Designing a nanobody against SRP19

How do you hold a surface where long, flexible arginines and lysines surround a few hydrophobic residues and some exposed backbone? Charged groups and peptide bonds are comfortable in water, so a binder has to compensate them for any water it displaces. That is the problem at this site on the signal recognition particle 19 kDa protein (SRP19) from Methanomicrobiales. All structures and outcomes here are computed, and none comes from an experiment.

The target sequence: MEKGECILYPCYFNAALSRAEGRRVPRNIAAKGPNANDVERALRRLGIACQAEEHHHPAHWARHEGRIIATYTGKKEALIKKVARAIEVRK

The starting nanobody: QVKLQQSGGGLVQPGGSLRLSCAASESVDDNYAWGWYRQAPGNQRELVATIGGNGYINYADSVKGRFTISRDNAKNTVYLQMNNLEPGDTAVYYCNLLDLYSDDDDDEYWGQGTQVTVSS

Modelled complex:
């Protein structure tokens, strides 16, 4: 068991992205345009403690790609699938 | 195969209190999260409260401050203490048990449902 934290990015769950672009779940369980708040809400629905962080690339100040740090000691891929199923904005 | 048995619902006047219970047929430890959901006629099932393996608790805004989720791993049971009940709390309440660490898609269990009615 590591430190018990997993970092999740909204792109993992985005149906509009290819896997090369960052999607990490099959499109049939991915969501339309998920943001960091959607991921955070999904983790809270699972009963998983989490903390949102703003993550800005210095060269792209107009981009606001947040990330979520989840308290989770299992396999990251299992968590990613559970979060994908819990996201409310799926359409 | 885990089975969930609910108890504790009923009819209550506005301002009253009820305590819901949900017991699992097998041992439940900190690898599991418990949840309470509710569904009123004509509405989709909505989350009420969750309690995770590390004791992390989340409430829907509509119940925060009035409802308290708790669990007793020795009894394999989750509770929902519902205070200051309002007619809008009328629904069938379902408990949920989720294996947080299973890779399996079959990682959730649901109780049979318990009717709560708050008469105006």
């Amino acid at each position: 068991m590591e430190k018990g934290e997993c970092i999740l990015y909204p792109c993992y769950f985005n149906a509009a992205l290819s896997r090369a672009e960052g999607r990490r779940v099959p499109r049939n369980i991915a969501a339309k345009g998920p943001n960091a708040n959607d991921v955070e809400r999904a983790l809270r629905r699972l009963g998983i403690a989490c903390q949102a962080e703003e993550h800005h690339h210095p060269a792209h100040w107009a981009r606001h790609e947040g990330r979520i740090i989840a308290t989770y000691t299992g396999k990251k891929e299992a968590l990613i699938k559970k979060v994908a199923r819990a996201i409310e904005v799926r359409k | 195969q885990v089975k969930l048995q609910q108890s504790g619902g009923g009819l209550v006047q506005p301002g009253g209190s009820l305590r819901l219970s949900c017991a699992a047929s097998e041992s439940v430890d900190d690898n599991y999260a418990w949840g309470w959901y509710r569904q009123a006629p004509g509405n989709q099932r909505e989350l009420v409260a969750t309690i995770g393996g590390n004791g992390y608790i989340n409430y829907a805004d509509s119940v925060k401050g009035r409802f308290t989720i708790s669990r007793d791993n020795a009894k394999n049971t989750v509770y929902l203490q519902m205070n200051n009940l309002e007619p809008g709390d009328t629904a069938v309440y379902y408990c949920n048990l989720l294996d947080l660490y299973s890779d399996d898609d079959d990682d959730e269990y649901w109780g049979q449902g318990t009717q709560v009615t708050v008469s105006s």

Each variant is made from, and compared with, the best design so far, which I call the template.

The first variant is Y56F/L100V/Y101V/S102T. In CDR2, Y56 hydrogen bonds to target R44 and covers G47, I48 and A49. In CDR3, L100 touches target I48, Y101 lies along target Y72 to G74, and S102 has a backbone hydrogen bond with target K82. With these substitutions installed, the binder is predicted to be inferior. It cannot be placed reliably on the target, so contacts do not explain the loss.

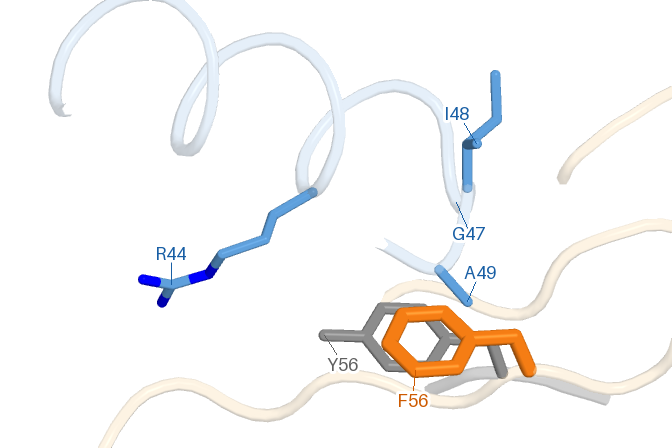
Y56F beside target R44, G47, I48 and A49, with the old side chain gray, the new one orange and target residues blue. Here and below, any dashes link polar atoms that lie close in one sampled model; only those that persist from model to model count as bonds in the text.

N58Y changes a CDR2 asparagine that rests against target R44. This variant is predicted to bind more strongly and becomes the template. The tyrosine touches the same arginine, while binder Y56 stops doing so. A flat aromatic ring probably offers arginine a broader surface than a small amide can.

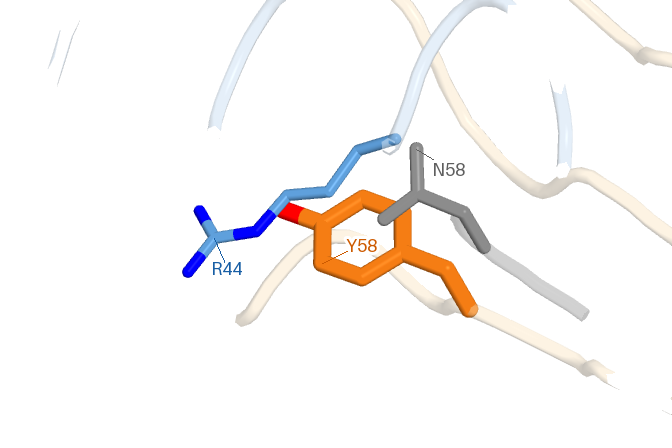
N58Y beside target R44.

Y56F/L100F/Y101L alters the residues covering target G47 to A49, L46 and I48, and Y72 to G74, respectively. The expected effect on affinity is strongly detrimental. No dependable pose emerges. Leucine cannot supply Y101's side-chain hydrogen bonding, but any of the three substitutions could be responsible.

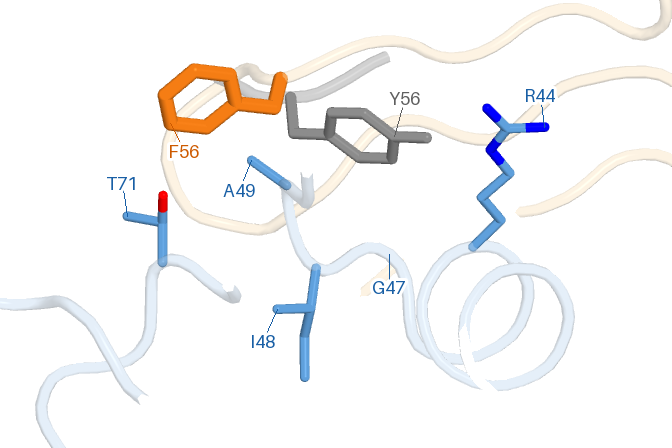
Y56F near target R44, G47, I48, A49 and T71.

Y58F/Y101N/D105L replaces the tyrosine on target R44, the tyrosine along target Y72 to G74, and an aspartate paired with target R85. With these applied, predicted binding is greatly reduced. The binder's position is uncertain, though losing a ring and a salt bridge together could plausibly be costly.

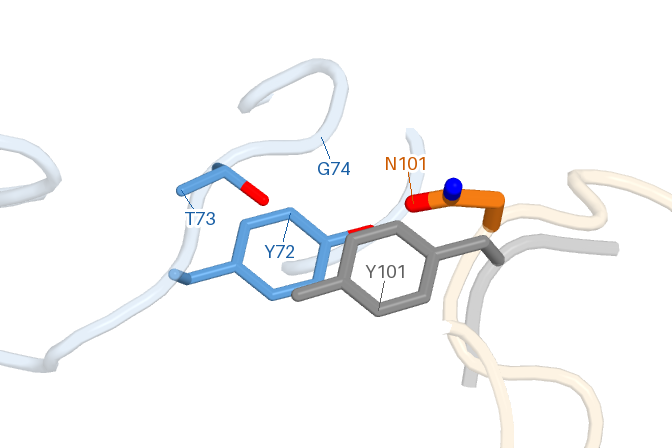
Y101N beside target Y72, T73 and G74.

S102D puts an acid where serine has a backbone hydrogen bond with target K82. It yields a binder expected to grip less firmly than the template. The bond survives, but no salt bridge appears, and neighboring Y101 loses its packing against target T73. The loop may shift without gaining anything from the charge.

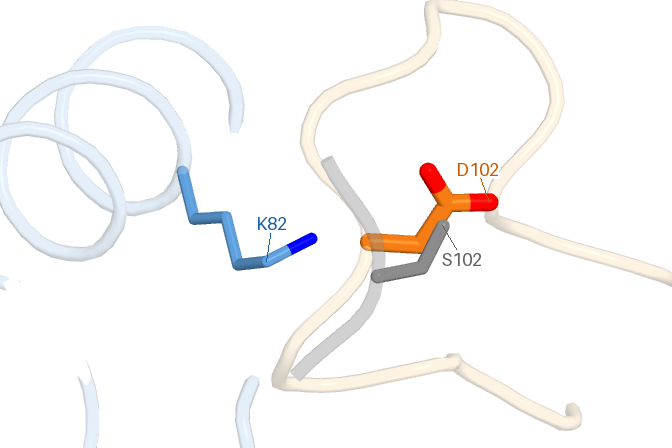
S102D beside target K82.

T50N replaces a CDR2 threonine that leans on target R45 and hydrogen bonds to the R44 backbone. With it in place, computed binding falls. Asparagine bonds to the backbone of both arginines but gives up the packing, which suggests that threonine's compact, partly nonpolar shape is worth more than the extra bond.

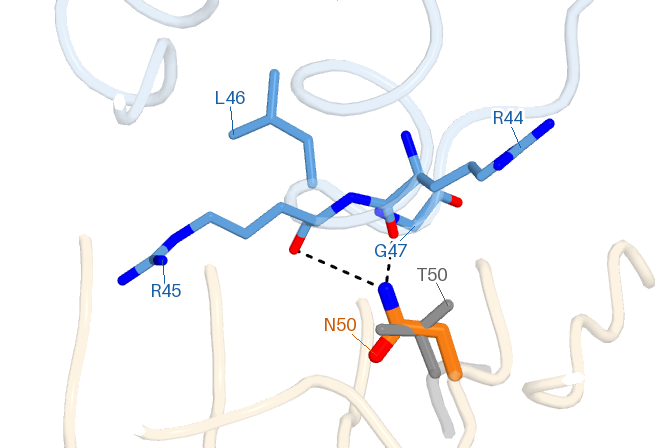
T50N near target R44, R45, L46 and G47.

A33S/Y56I/D104S/D106N spans all three CDRs. A33 only grazes target L46 and G47, Y56 covers target G47 to A49, D104 brushes target R85, and D106 has no lasting partner. With these installed, the binder is predicted to be superior, and it becomes the template. S33 hydrogen bonds to the target L46 backbone, I56 covers the same stretch as tyrosine, and S104 and N106 make no steady contact. Binder T50 gains a bond to the target R45 backbone, while Y101 loses its bond to target T73. Satisfying exposed backbone may help, but no substitution is tested separately.

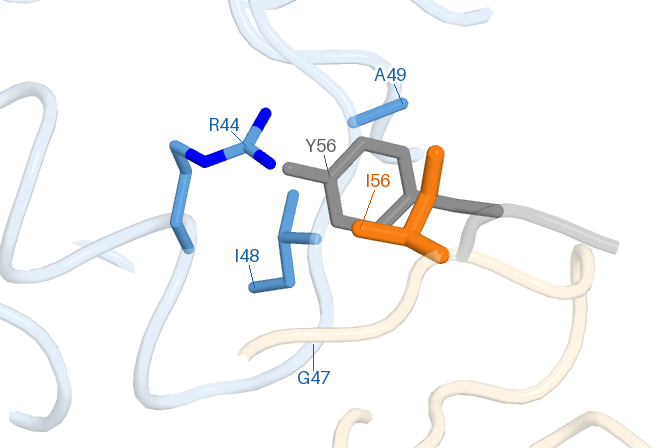
Y56I beside target R44, G47, I48 and A49.

In G53I/Y58L/L98K, the glycine has no steady partner, Y58 rests on target R44 and R45, and L98 just reaches target L46. This variant is predicted to bind far less strongly, and its pose is unresolved. Removing the ring or bringing lysine toward a basic surface could each hurt.

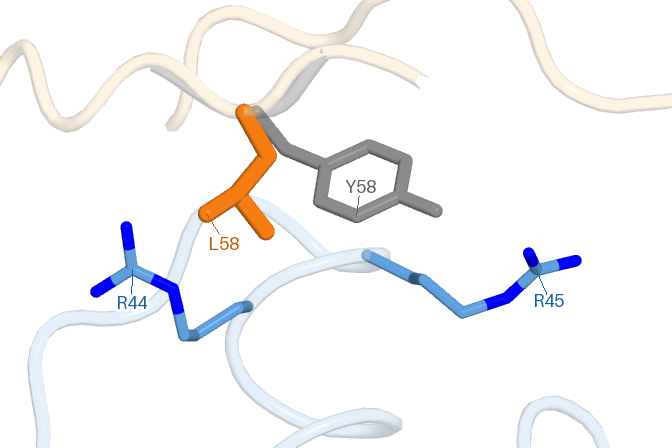
Y58L, overlaid on the earlier design's pose, with target R44 and R45.

T50S/G52M/D99R/S102N changes the threonine on target R45, a glycine skimming target G47, and both residues that have backbone bonds with target K82. The computed effect on affinity is severely detrimental. Without a trustworthy pose, repulsion between the new arginine and target K82 is only a guess.

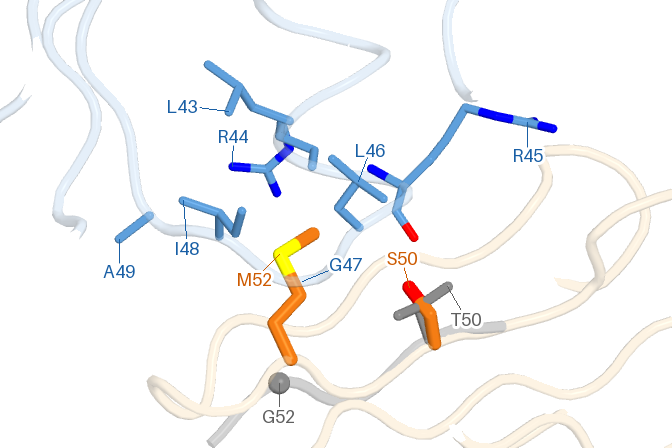
T50S and G52M, overlaid on the earlier design's pose, with target L43 through A49.

G52V/N54S/I56L/L100R involves that same glycine, an asparagine with no steady partner, I56 over target G47 to A49, and L100 on target L46 and I48. With these applied, modelled binding is sharply reduced. No clear arrangement emerges, although a charge on the hydrophobic patch and crowding at binder position 52 are reasonable suspects.

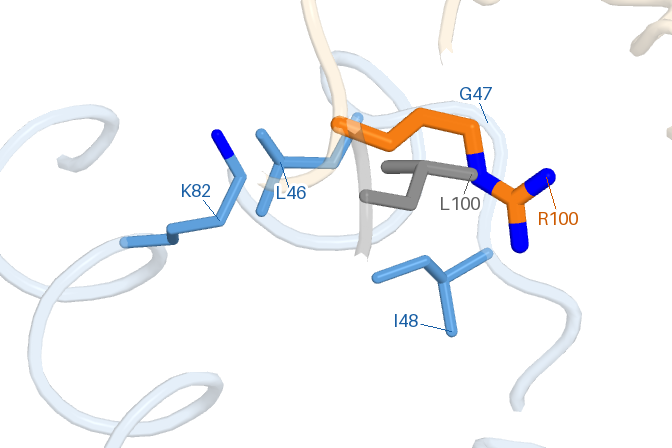
L100R near target L46, G47, I48 and K82.

D103Y replaces the CDR3 aspartate that forms a salt bridge with target K75. It yields a binder predicted to grip much less firmly. The tyrosine settles against target A78 instead, and that small nonpolar contact apparently cannot replace the charge pair.

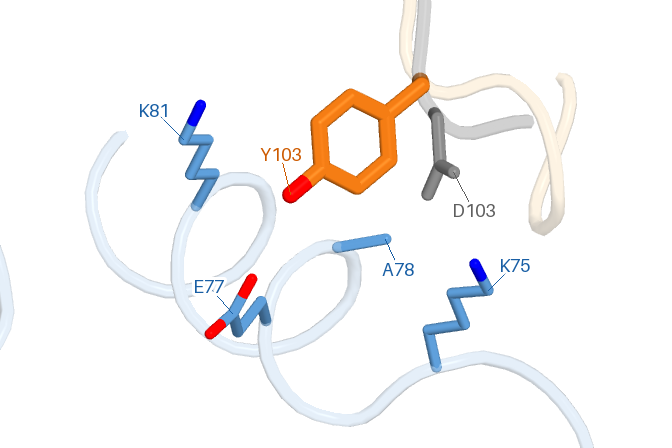
D103Y near target K75, E77, A78 and K81.

I56S/D99E/L100Y/D103E changes the contacts with target G47 to A49, K82, L46 and I48, and K75, respectively. With these in place, predicted binding falls steeply. Both acids keep their charge, so altered reach or hydrophobic fit may be the cause, but there is no reliable structure to check.

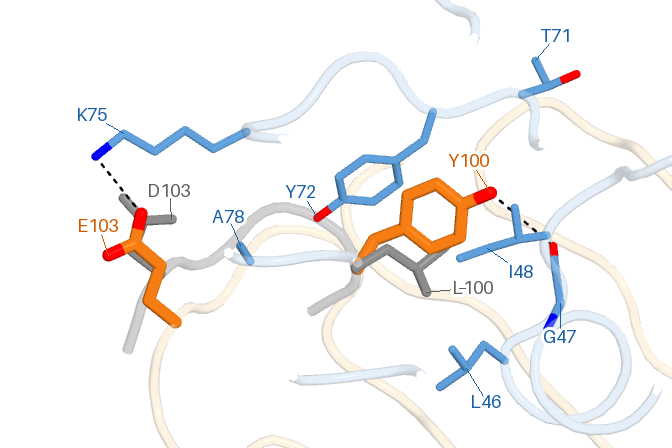
L100Y and D103E near target L46, I48, Y72, K75 and A78.

N54G/I57T/S102D changes two CDR2 residues without steady contacts, along with the serine bonded to target K82. With these installed, the binder is expected to be superior, and it becomes the template. T57 gains a backbone hydrogen bond with target R44, G54 has no partner, and D102 keeps the K82 bond. Since S102D alone was unfavorable earlier, the gain may come from CDR2, or the aspartate may behave differently in this background.

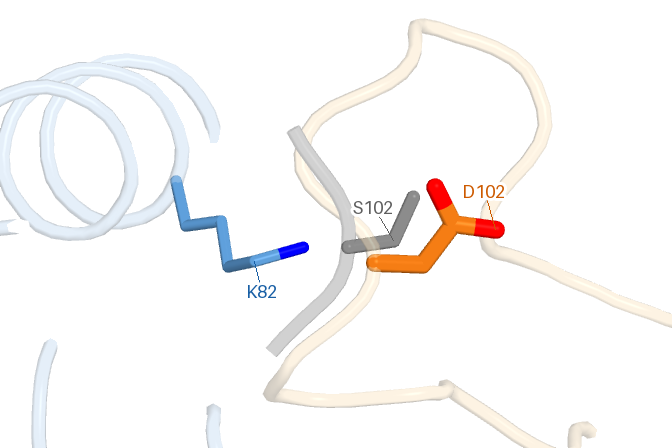
S102D with target K82.

S33A/I56Y/Y58N/D102S restores four starting residues. In the template, S33 bonds to the target L46 backbone, I56 covers target G47 and A49, Y58 lies on target R44 and R45 and hydrogen bonds to the latter, and D102 bonds with target K82. The variant is predicted to bind far less strongly. A33 loses its bond and N58 touches only R44, while positions 56 and 102 keep their partners and T50 gains a bond to the target R44 backbone. This hints at positions 33 and 58 without isolating either.

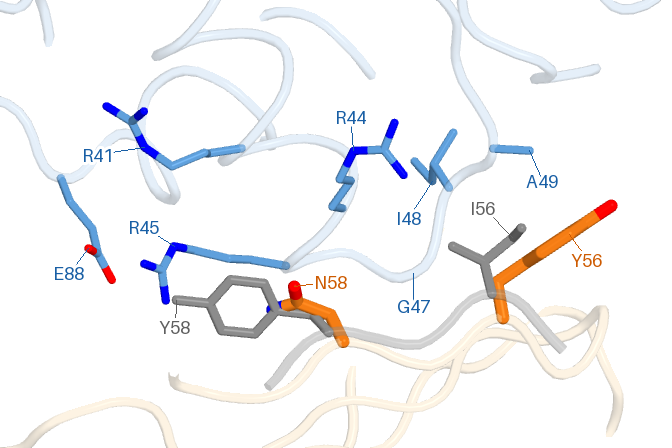
I56Y and Y58N near target R44, R45 and G47 through A49.

Y58W enlarges the ring lying on target R44 and R45. The expected effect on affinity is detrimental. Tryptophan touches both arginines but lacks the hydrogen bond to R45, and a new bond from binder T50 to the target R44 backbone apparently does not compensate. Tyrosine's size and hydroxyl seem to fit better.

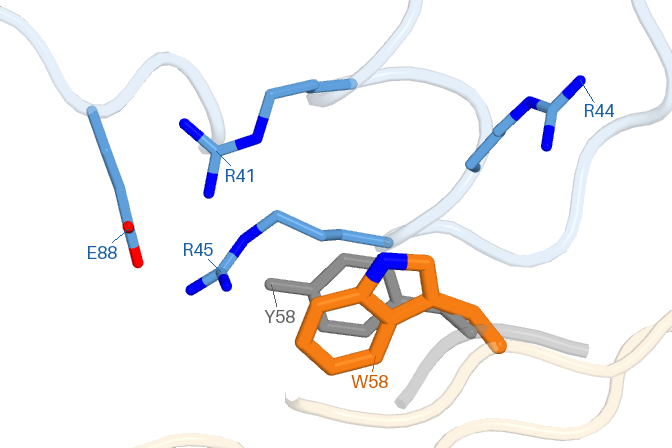
Y58W near target R41, R44, R45 and E88.

L100M swaps the leucine on target L46 and I48 for an unbranched side chain. With it in place, computed binding falls sharply. Methionine keeps the I48 contact and the backbone bond with target Y72 but misses L46. Binder I56 also loses target G47, and T50's bond moves from the target R45 backbone to that of R44. Leucine's branched shape may therefore help seat both loops.

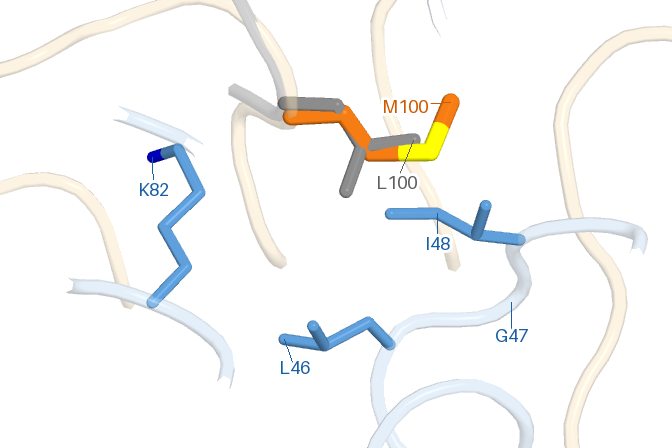
L100M near target L46, G47, I48 and K82.

The best design overall is the template produced by N54G/I57T/S102D, which carries A33S/N54G/Y56I/I57T/N58Y/S102D/D104S/D106N relative to the start. It is predicted to bind far better than the starting nanobody, with moderate confidence in the modelled interface.

Its sequence: QVKLQQSGGGLVQPGGSLRLSCAASESVDDNYSWGWYRQAPGNQRELVATIGGGGITYYADSVKGRFTISRDNAKNTVYLQMNNLEPGDTAVYYCNLLDLYDDSDNDEYWGQGTQVTVSS

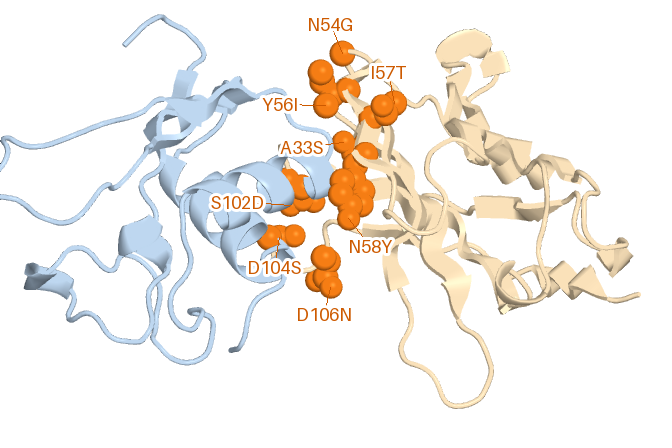
The final complex, with the target pale blue, the binder pale orange and side chains that differ from the start as orange spheres.

So what does this target want? The predictions most clearly favor leucine at binder position 100 against target L46 and I48, aspartate at 103 for target K75, tyrosine at 58 across target R44 and R45, and threonine at 50 against R45. Each is supported by a single substitution. Less directly, they favor serine at 33 and threonine at 57 for hydrogen bonds involving backbone, isoleucine at 56 over target G47 and A49, and tyrosine at 101 along target Y72 to G74. Binder positions 99 and 102 hold target K82 through backbone bonds. Framework L47 on target R45, and binder D107 paired with target K82 and R85, complete the interface but are never varied.

The predictions argue against reshaping L100, trading the D103 salt bridge for a ring, or giving up T50's packing for another hydrogen bond. Added positive charge in CDR3 and bulk at binder G52 or G53 also look risky, though both appear only alongside other substitutions. An extra acid is no guarantee of better predicted binding, even on this basic surface, where a charge seems most useful when it reaches a specific partner.